An asparagine in a surface loop marks this site on the target, a nucleotidyltransferase domain-containing protein from a candidate division Zixibacteria bacterium. The binder is a 66-residue minibinder. All structures and binding effects described here are predicted by computation, and none is measured.

Target: MKTKGQNPKLLDEIVRCIAEAVHPERIILFGSRVRDKSRPDSDYDLVVVYDGPYSKRELDLKIRRLFRPPEFSLDLFILSSTEMERFKHVANTLEREVSENGIVLYG

Starting binder: PPLTERQKRRIRRAQRRFRRAANTPIIADLDDPASVRQAVVNHKLIYREENAAAYAAVEKIERVLQ

Backbone model:
């Protein structure tokens, strides 16, 4: 029953580490791997929905430091719950892409 | 008409500039020029008064389509 990204232990560990460190509202997998087969894509594309006190830049840095040195590529986007609600129906936004096609891994 | 490969490269470059400025990607199907045009319209509305660098990146995409 495994989906694209056939290292479920690694993805579960990534999600657990992020959730414990920063306590986000949600972590959502989306992906160029699903949409674009023109090149091999070893990246995990994650959206972290976060409403806490850290800025997006601070949170991005904090999360990336959890995985040094990286054994995988992580493409990370930080969104607030407000941004998700505001833009989830607006064409061409990440919020809509994630709302329609993302896989919720936490929250 | 379909976008040329040169047009697609220019759009991808502008999308990267937008991503750096706005901390979010523009989602568009470059094999569907209508999707790209819609992306320009929507992101000009969102970013006109919010983020000058992001807005400028959207304008670069718009110019490729002209």

At the start, the asparagine, target N92, forms hydrogen bonds with I27 in the binder's loop and with A39 and N42 in its second helix, while binder H43 rests against it. Binder P25 lies on target F77 and L94, and binder I46 on target F87. From the first helix, binder R19 pairs with target D75 and leans on F77. All replacements are in the binder.

Design 1 makes I27F, V40L and H43Y, and predicted affinity decreases sharply from the start. I27 and H43 both lie against target N92, whereas V40 has no lasting contact. No reliable pose emerges, possibly because larger rings crowd the asparagine.

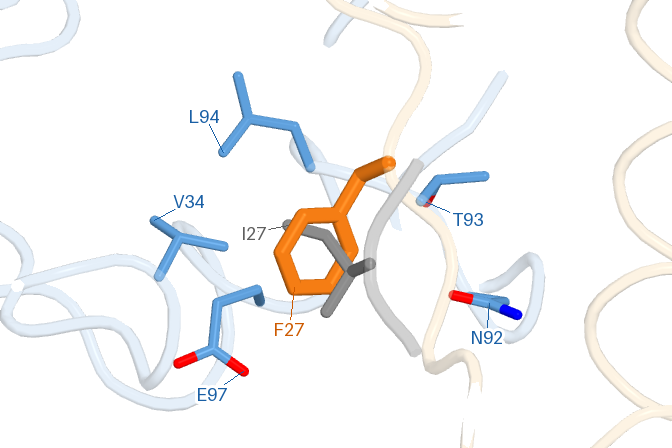
I27F beside target N92, T93 and L94, with the old side chain gray, the new one orange and target residues blue. Each close-up shows one of several predicted models, with close polar atoms joined by dashes; the text counts only contacts that most of the models share.

Design 2, with R19L, Q38L and I46P, is expected to be a much weaker binder, with no dependable pose. Leucine cannot keep the salt bridge to target D75, and proline may distort the helix where I46 meets target F87. The original Q38 only grazes the target.

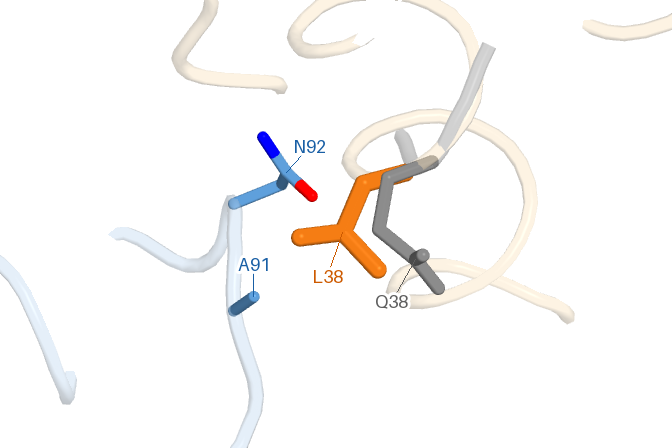
Q38L near target A91 and N92.

In design 3, R19S, I27S, Q38E and H43F are predicted to impair binding severely. The new contacts are unresolved, but serine lacks both the charge R19 offers target D75 and the bulk I27 lays on target N92, T93 and L94.

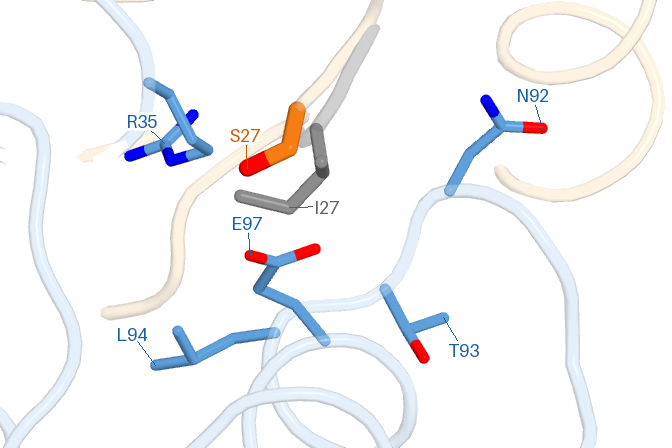
I27S near target N92, T93 and L94.

Design 4 combines R17E, T24R, I46Q and R48K, and predicted affinity decreases steeply, leaving the pose uncertain. Of the original residues, only I46 makes substantial contact, so a polar glutamine against target F87 is a plausible cause.

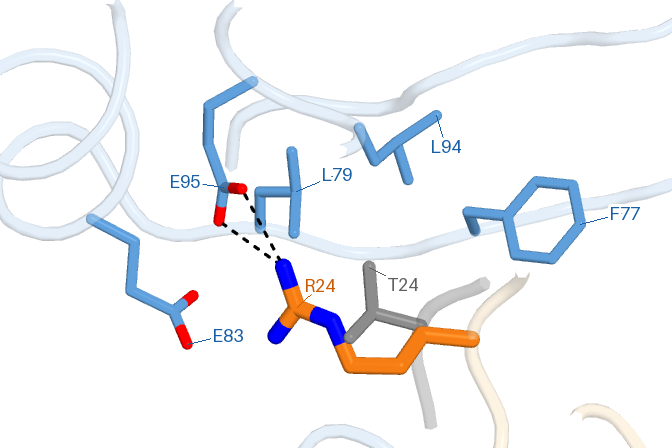
T24R near target F77, E83 and E95.

The I27E and A39I replacements of design 5 are predicted to impair binding greatly. No pose is secure. Glutamate puts charge beside target L94, while branched isoleucine may not fit where the small A39 meets target N92.

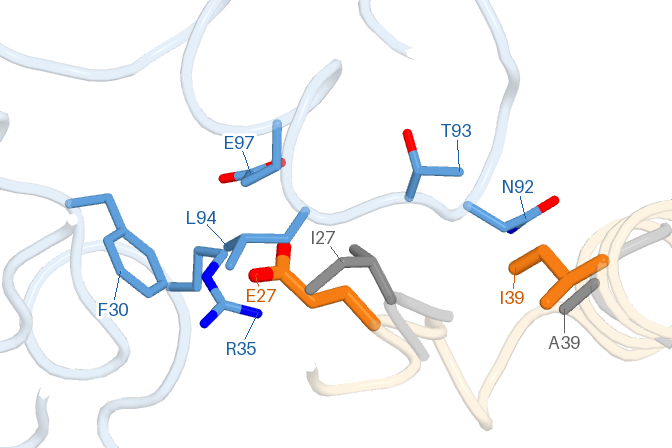
I27E and A39I around target N92, T93 and L94.

Design 6 carries R19V, Q38N, A39S and N42W and is expected to be a far weaker binder, its placement unclear. Valine forfeits the pairing with target D75, and tryptophan is unlikely to reproduce the hydrogen bonds from N42 to target A91 and N92.

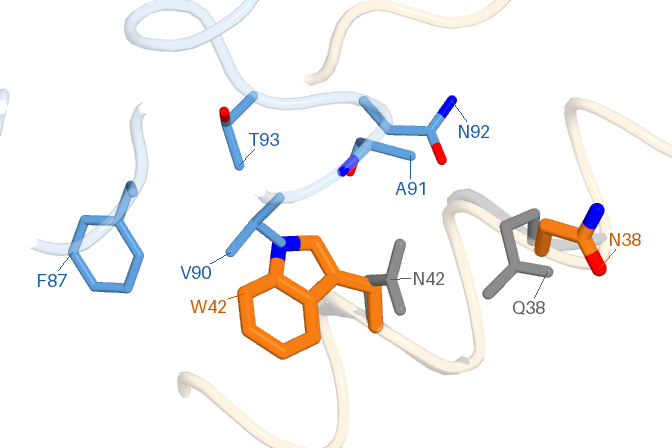
N42W and Q38N near target V90, A91 and N92.

With R10E, T24R and D32N in design 7, predicted affinity increases. T24 only brushes target F77 and L94, but the longer, positive R24 forms salt bridges with target E83 and E95. These probably outweigh its proximity to positive target K56 and a lost hydrogen bond from binder N42 to target N92. Positions 10 and 32 stay off the interface. Design 4 also contains T24R, which suggests that its other replacements were the problem. Design 7 becomes the current lead, and all three changes carry forward.

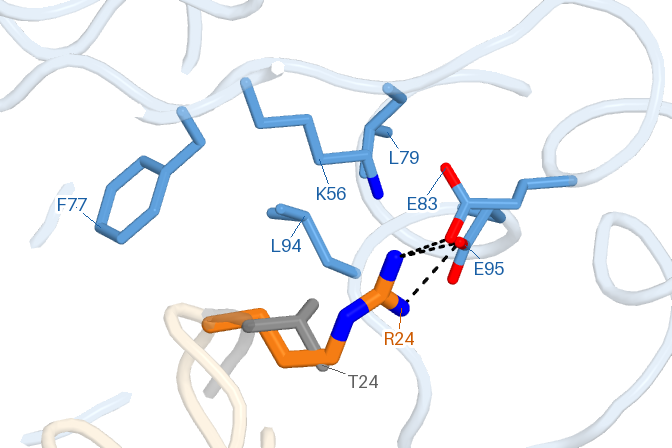
T24R among target K56, E83 and E95.

Design 8 adds I27V, N42F and E50V, which are predicted to impair binding heavily relative to the current lead. The pose is undetermined. Valine trims the side chain lying on target N92 and E97, phenylalanine cannot hydrogen-bond to the backbone of target A91, and E50V removes a charge near target R86.

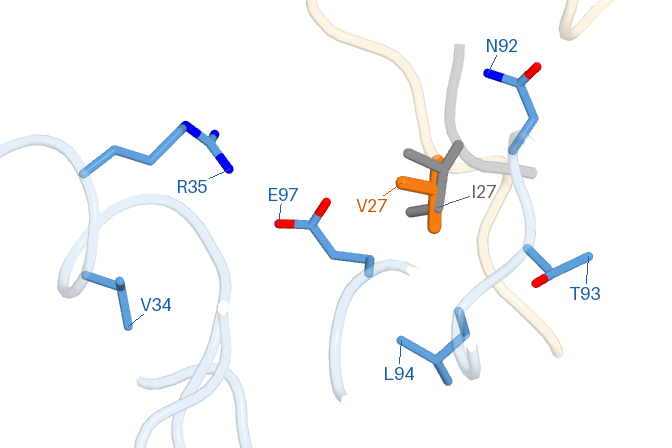
I27V near target N92, L94 and E97.

For design 9, with I26L, A28R and A39G, predicted affinity decreases greatly. The binder shifts, and R28, formerly a peripheral alanine, takes over the backbone bonds from I27 to target N92 and pairs with target E97. G39 loses its hold on N92, while L26 remains marginal. The new salt bridge apparently cannot compensate for the rearrangement.

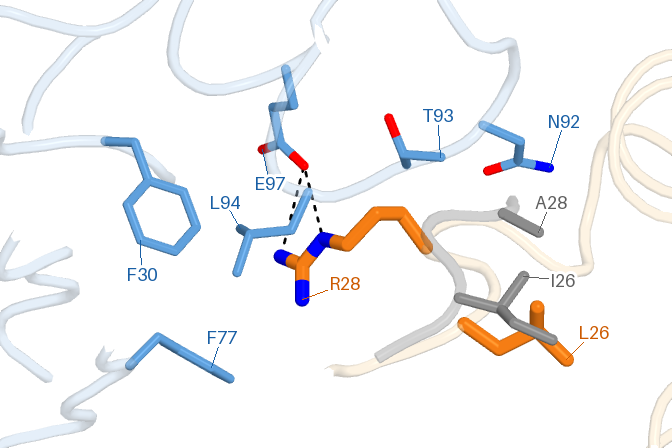
A28R and I26L near target N92, L94 and E97.

Design 10 introduces R12K, A28R, A39L and N42D and is expected to be a weaker binder. Again the pose moves, and R28 engages target N92 and E97. L39 and D42 still touch the target loop but lose their hydrogen bonds to it. Binder position 12 releases target D36, and binder R19 leaves target D75 and F77. New contacts from binder N23 to target K56 and binder R24 to target F87 seem insufficient to offset this.

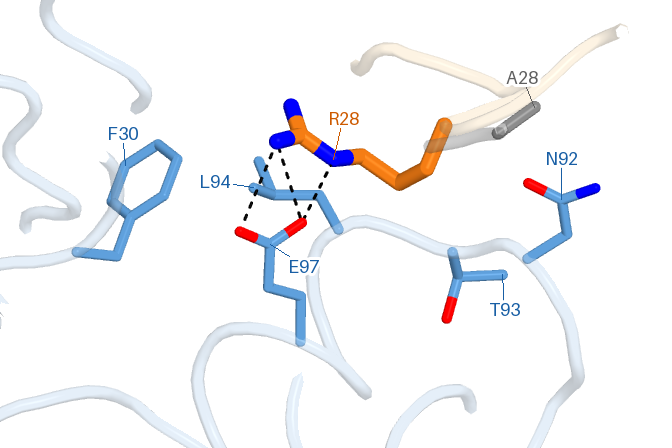
A28R beside target N92, L94 and E97.

R19I, I26T, A28L and I46M, in design 11, are predicted to impair binding severely, and no credible pose results. Positions 26 and 28 are peripheral in the current lead, so likelier causes are the lost charge at target D75 or a flexible methionine on target F87.

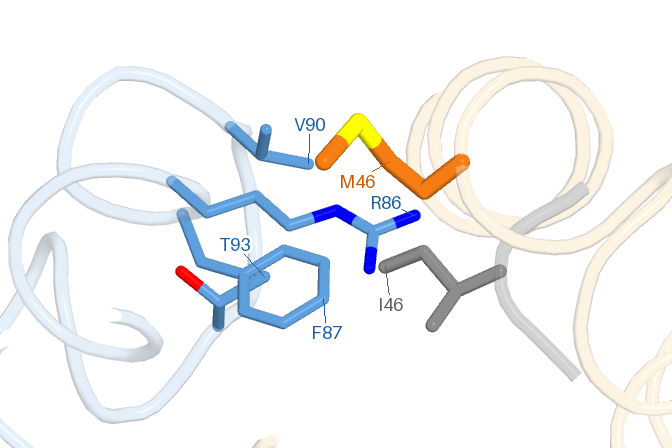
I46M near target R86, F87 and V90.

Design 12 makes S35D, V41A, L45R and A52P and is expected to be a stronger binder. The backbone hydrogen bond from S35 to target N92 gives way to a bond from the aspartate side chain, a good acceptor for an amide. Binder Q38 and N42 also gain bonds to N92. This richer network may explain the gain, although the other replacements, all without steady contact, could act indirectly. The design becomes the current lead.

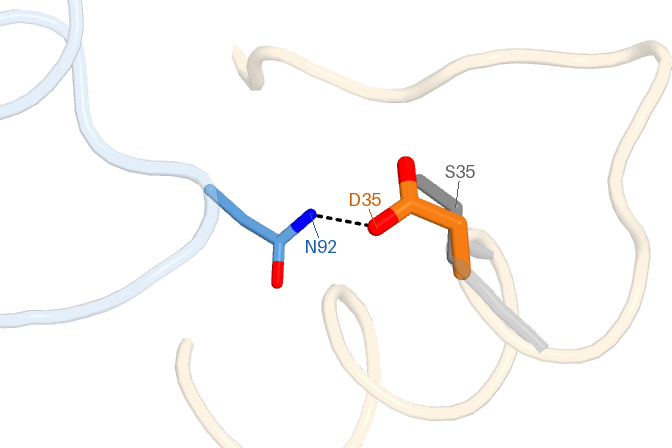
S35D beside target N92.

In design 13, R24F and I27Y, predicted affinity decreases drastically and the pose becomes unreliable. Phenylalanine cannot form salt bridges with target E83 and E95, and tyrosine may fit poorly in place of I27 against target N92.

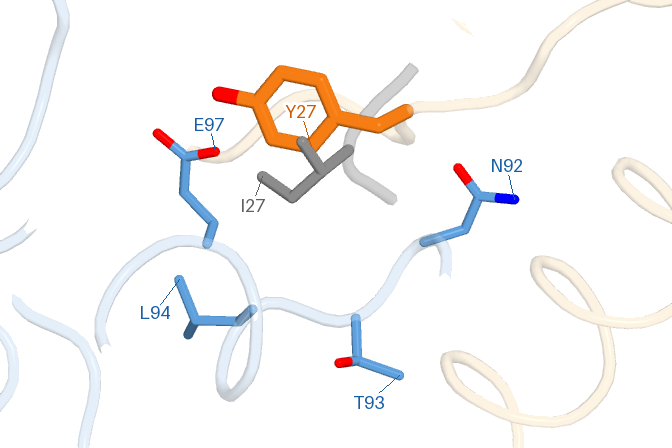
I27Y near target N92, T93 and E97.

Design 14, bearing P25L, N42Y and H43K, is expected to be a much weaker binder, with no settled placement. It removes the rigid proline from target F77 and L94 and alters neighbors of target N92, probably disturbing both packing and hydrogen bonding.

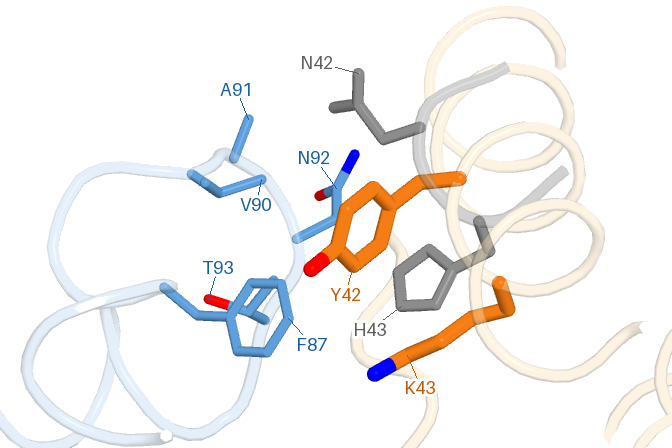
N42Y and H43K near target F87, A91 and N92.

Design 15 combines R24Y, A28S, D35Q and H43K, and these are predicted to impair binding greatly. Its contacts cannot be assigned. Tyrosine lacks the charge that suits target E83 and E95, and the other replacements all border target N92.

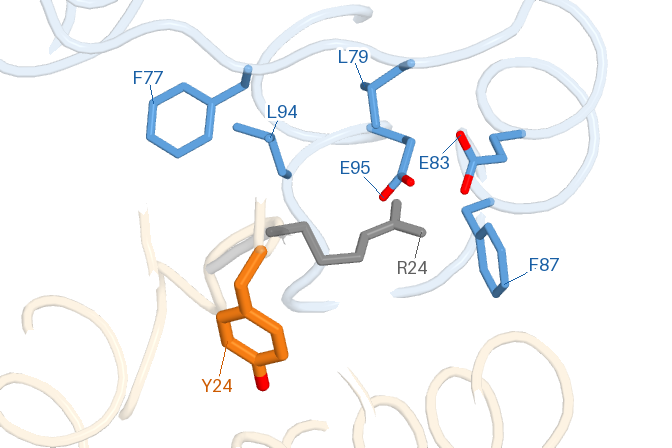
R24Y near target E83, F87 and E95.

With N23Y and A39P in design 16, predicted affinity decreases sharply and no trustworthy pose remains. N23 merely skims target F77, whereas A39 bonds to target N92 through its backbone. Proline has no backbone NH and may bend the helix there.

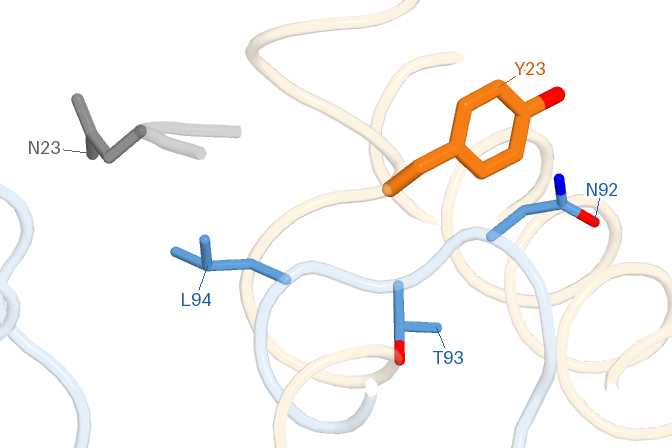
N23Y with target N92, T93 and L94.

Design 17 introduces Q15M and Y47W, which are predicted to improve binding. Neither position steadily touches the target before or after, and binder N42 loses its packing on target V90, so the contacts do not explain the gain. Both replacements pass into the current lead.

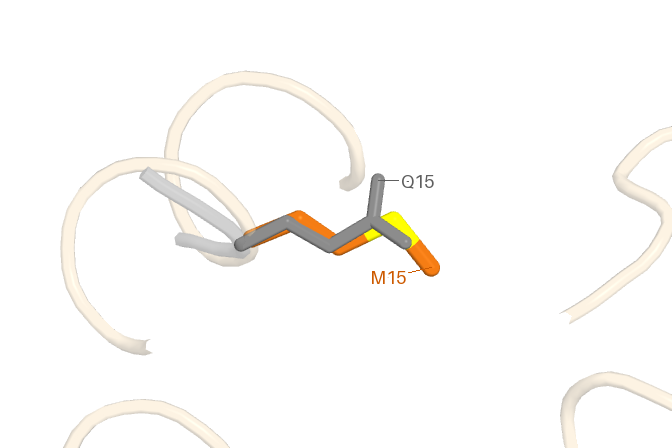
Q15M, with no target residue close enough to be drawn.

Design 18, with I27P, D35G and I46R, is expected to be a far weaker binder. In a shifted pose, R46 stays on target F87 and gains salt bridges with target E83 and E95. However, P27 loses the backbone-to-backbone bond with target N92 and the packing on L94 and E97. G35 hardly reaches N92, and binder Q38, A39 and N42 lose their bonds to it, a loss that probably outweighs the new charge pairs.

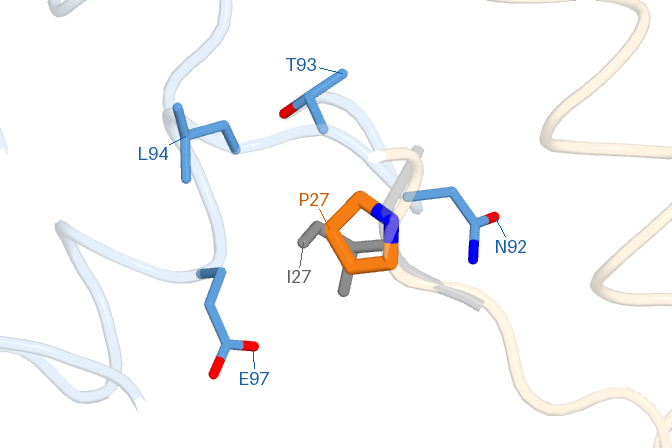
I27P near target N92, T93 and L94.

The best overall is design 17, expected to be a much stronger binder than the start, with a confidently modelled interface. It carries R10E, Q15M, T24R, D32N, S35D, V41A, L45R, Y47W and A52P.

Final binder: PPLTERQKREIRRAMRRFRRAANRPIIADLDNPADVRQAVANHKRIWREENPAAYAAVEKIERVLQ

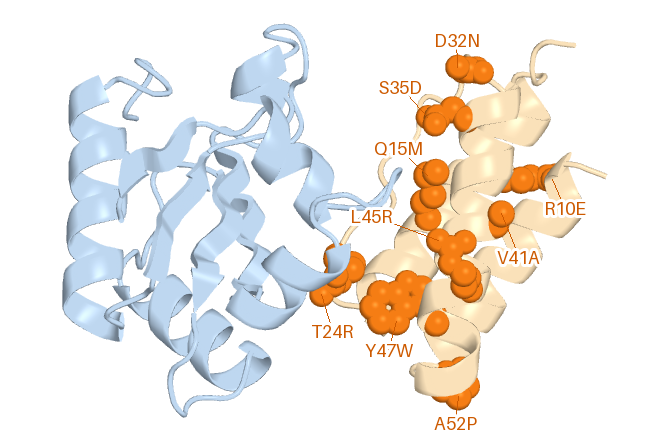
The final complex, with the target pale blue, the binder pale orange and side chains that differ from the start as orange spheres.

The predictions favor a binder that encloses target N92, using the backbone of I27 and a small A39 together with polar D35, Q38, N42 and H43. Around this center, they favor nonpolar side chains on the target's hydrophobic residues: I27 on L94, P25 on F77 and L94, and I46 on F87. Complementary charges complete the modelled interface, with binder R19 on target D75, binder R24 on target E83 and E95, and binder E50 on target R86.

The predictions disfavor aromatic replacements around target N92, proline at binder positions 27, 39 or 46, loss of either interface arginine at 19 or 24, and new salt bridges that come with a displaced pose. Because replacements always come in groups, these preferences for individual positions remain inferences.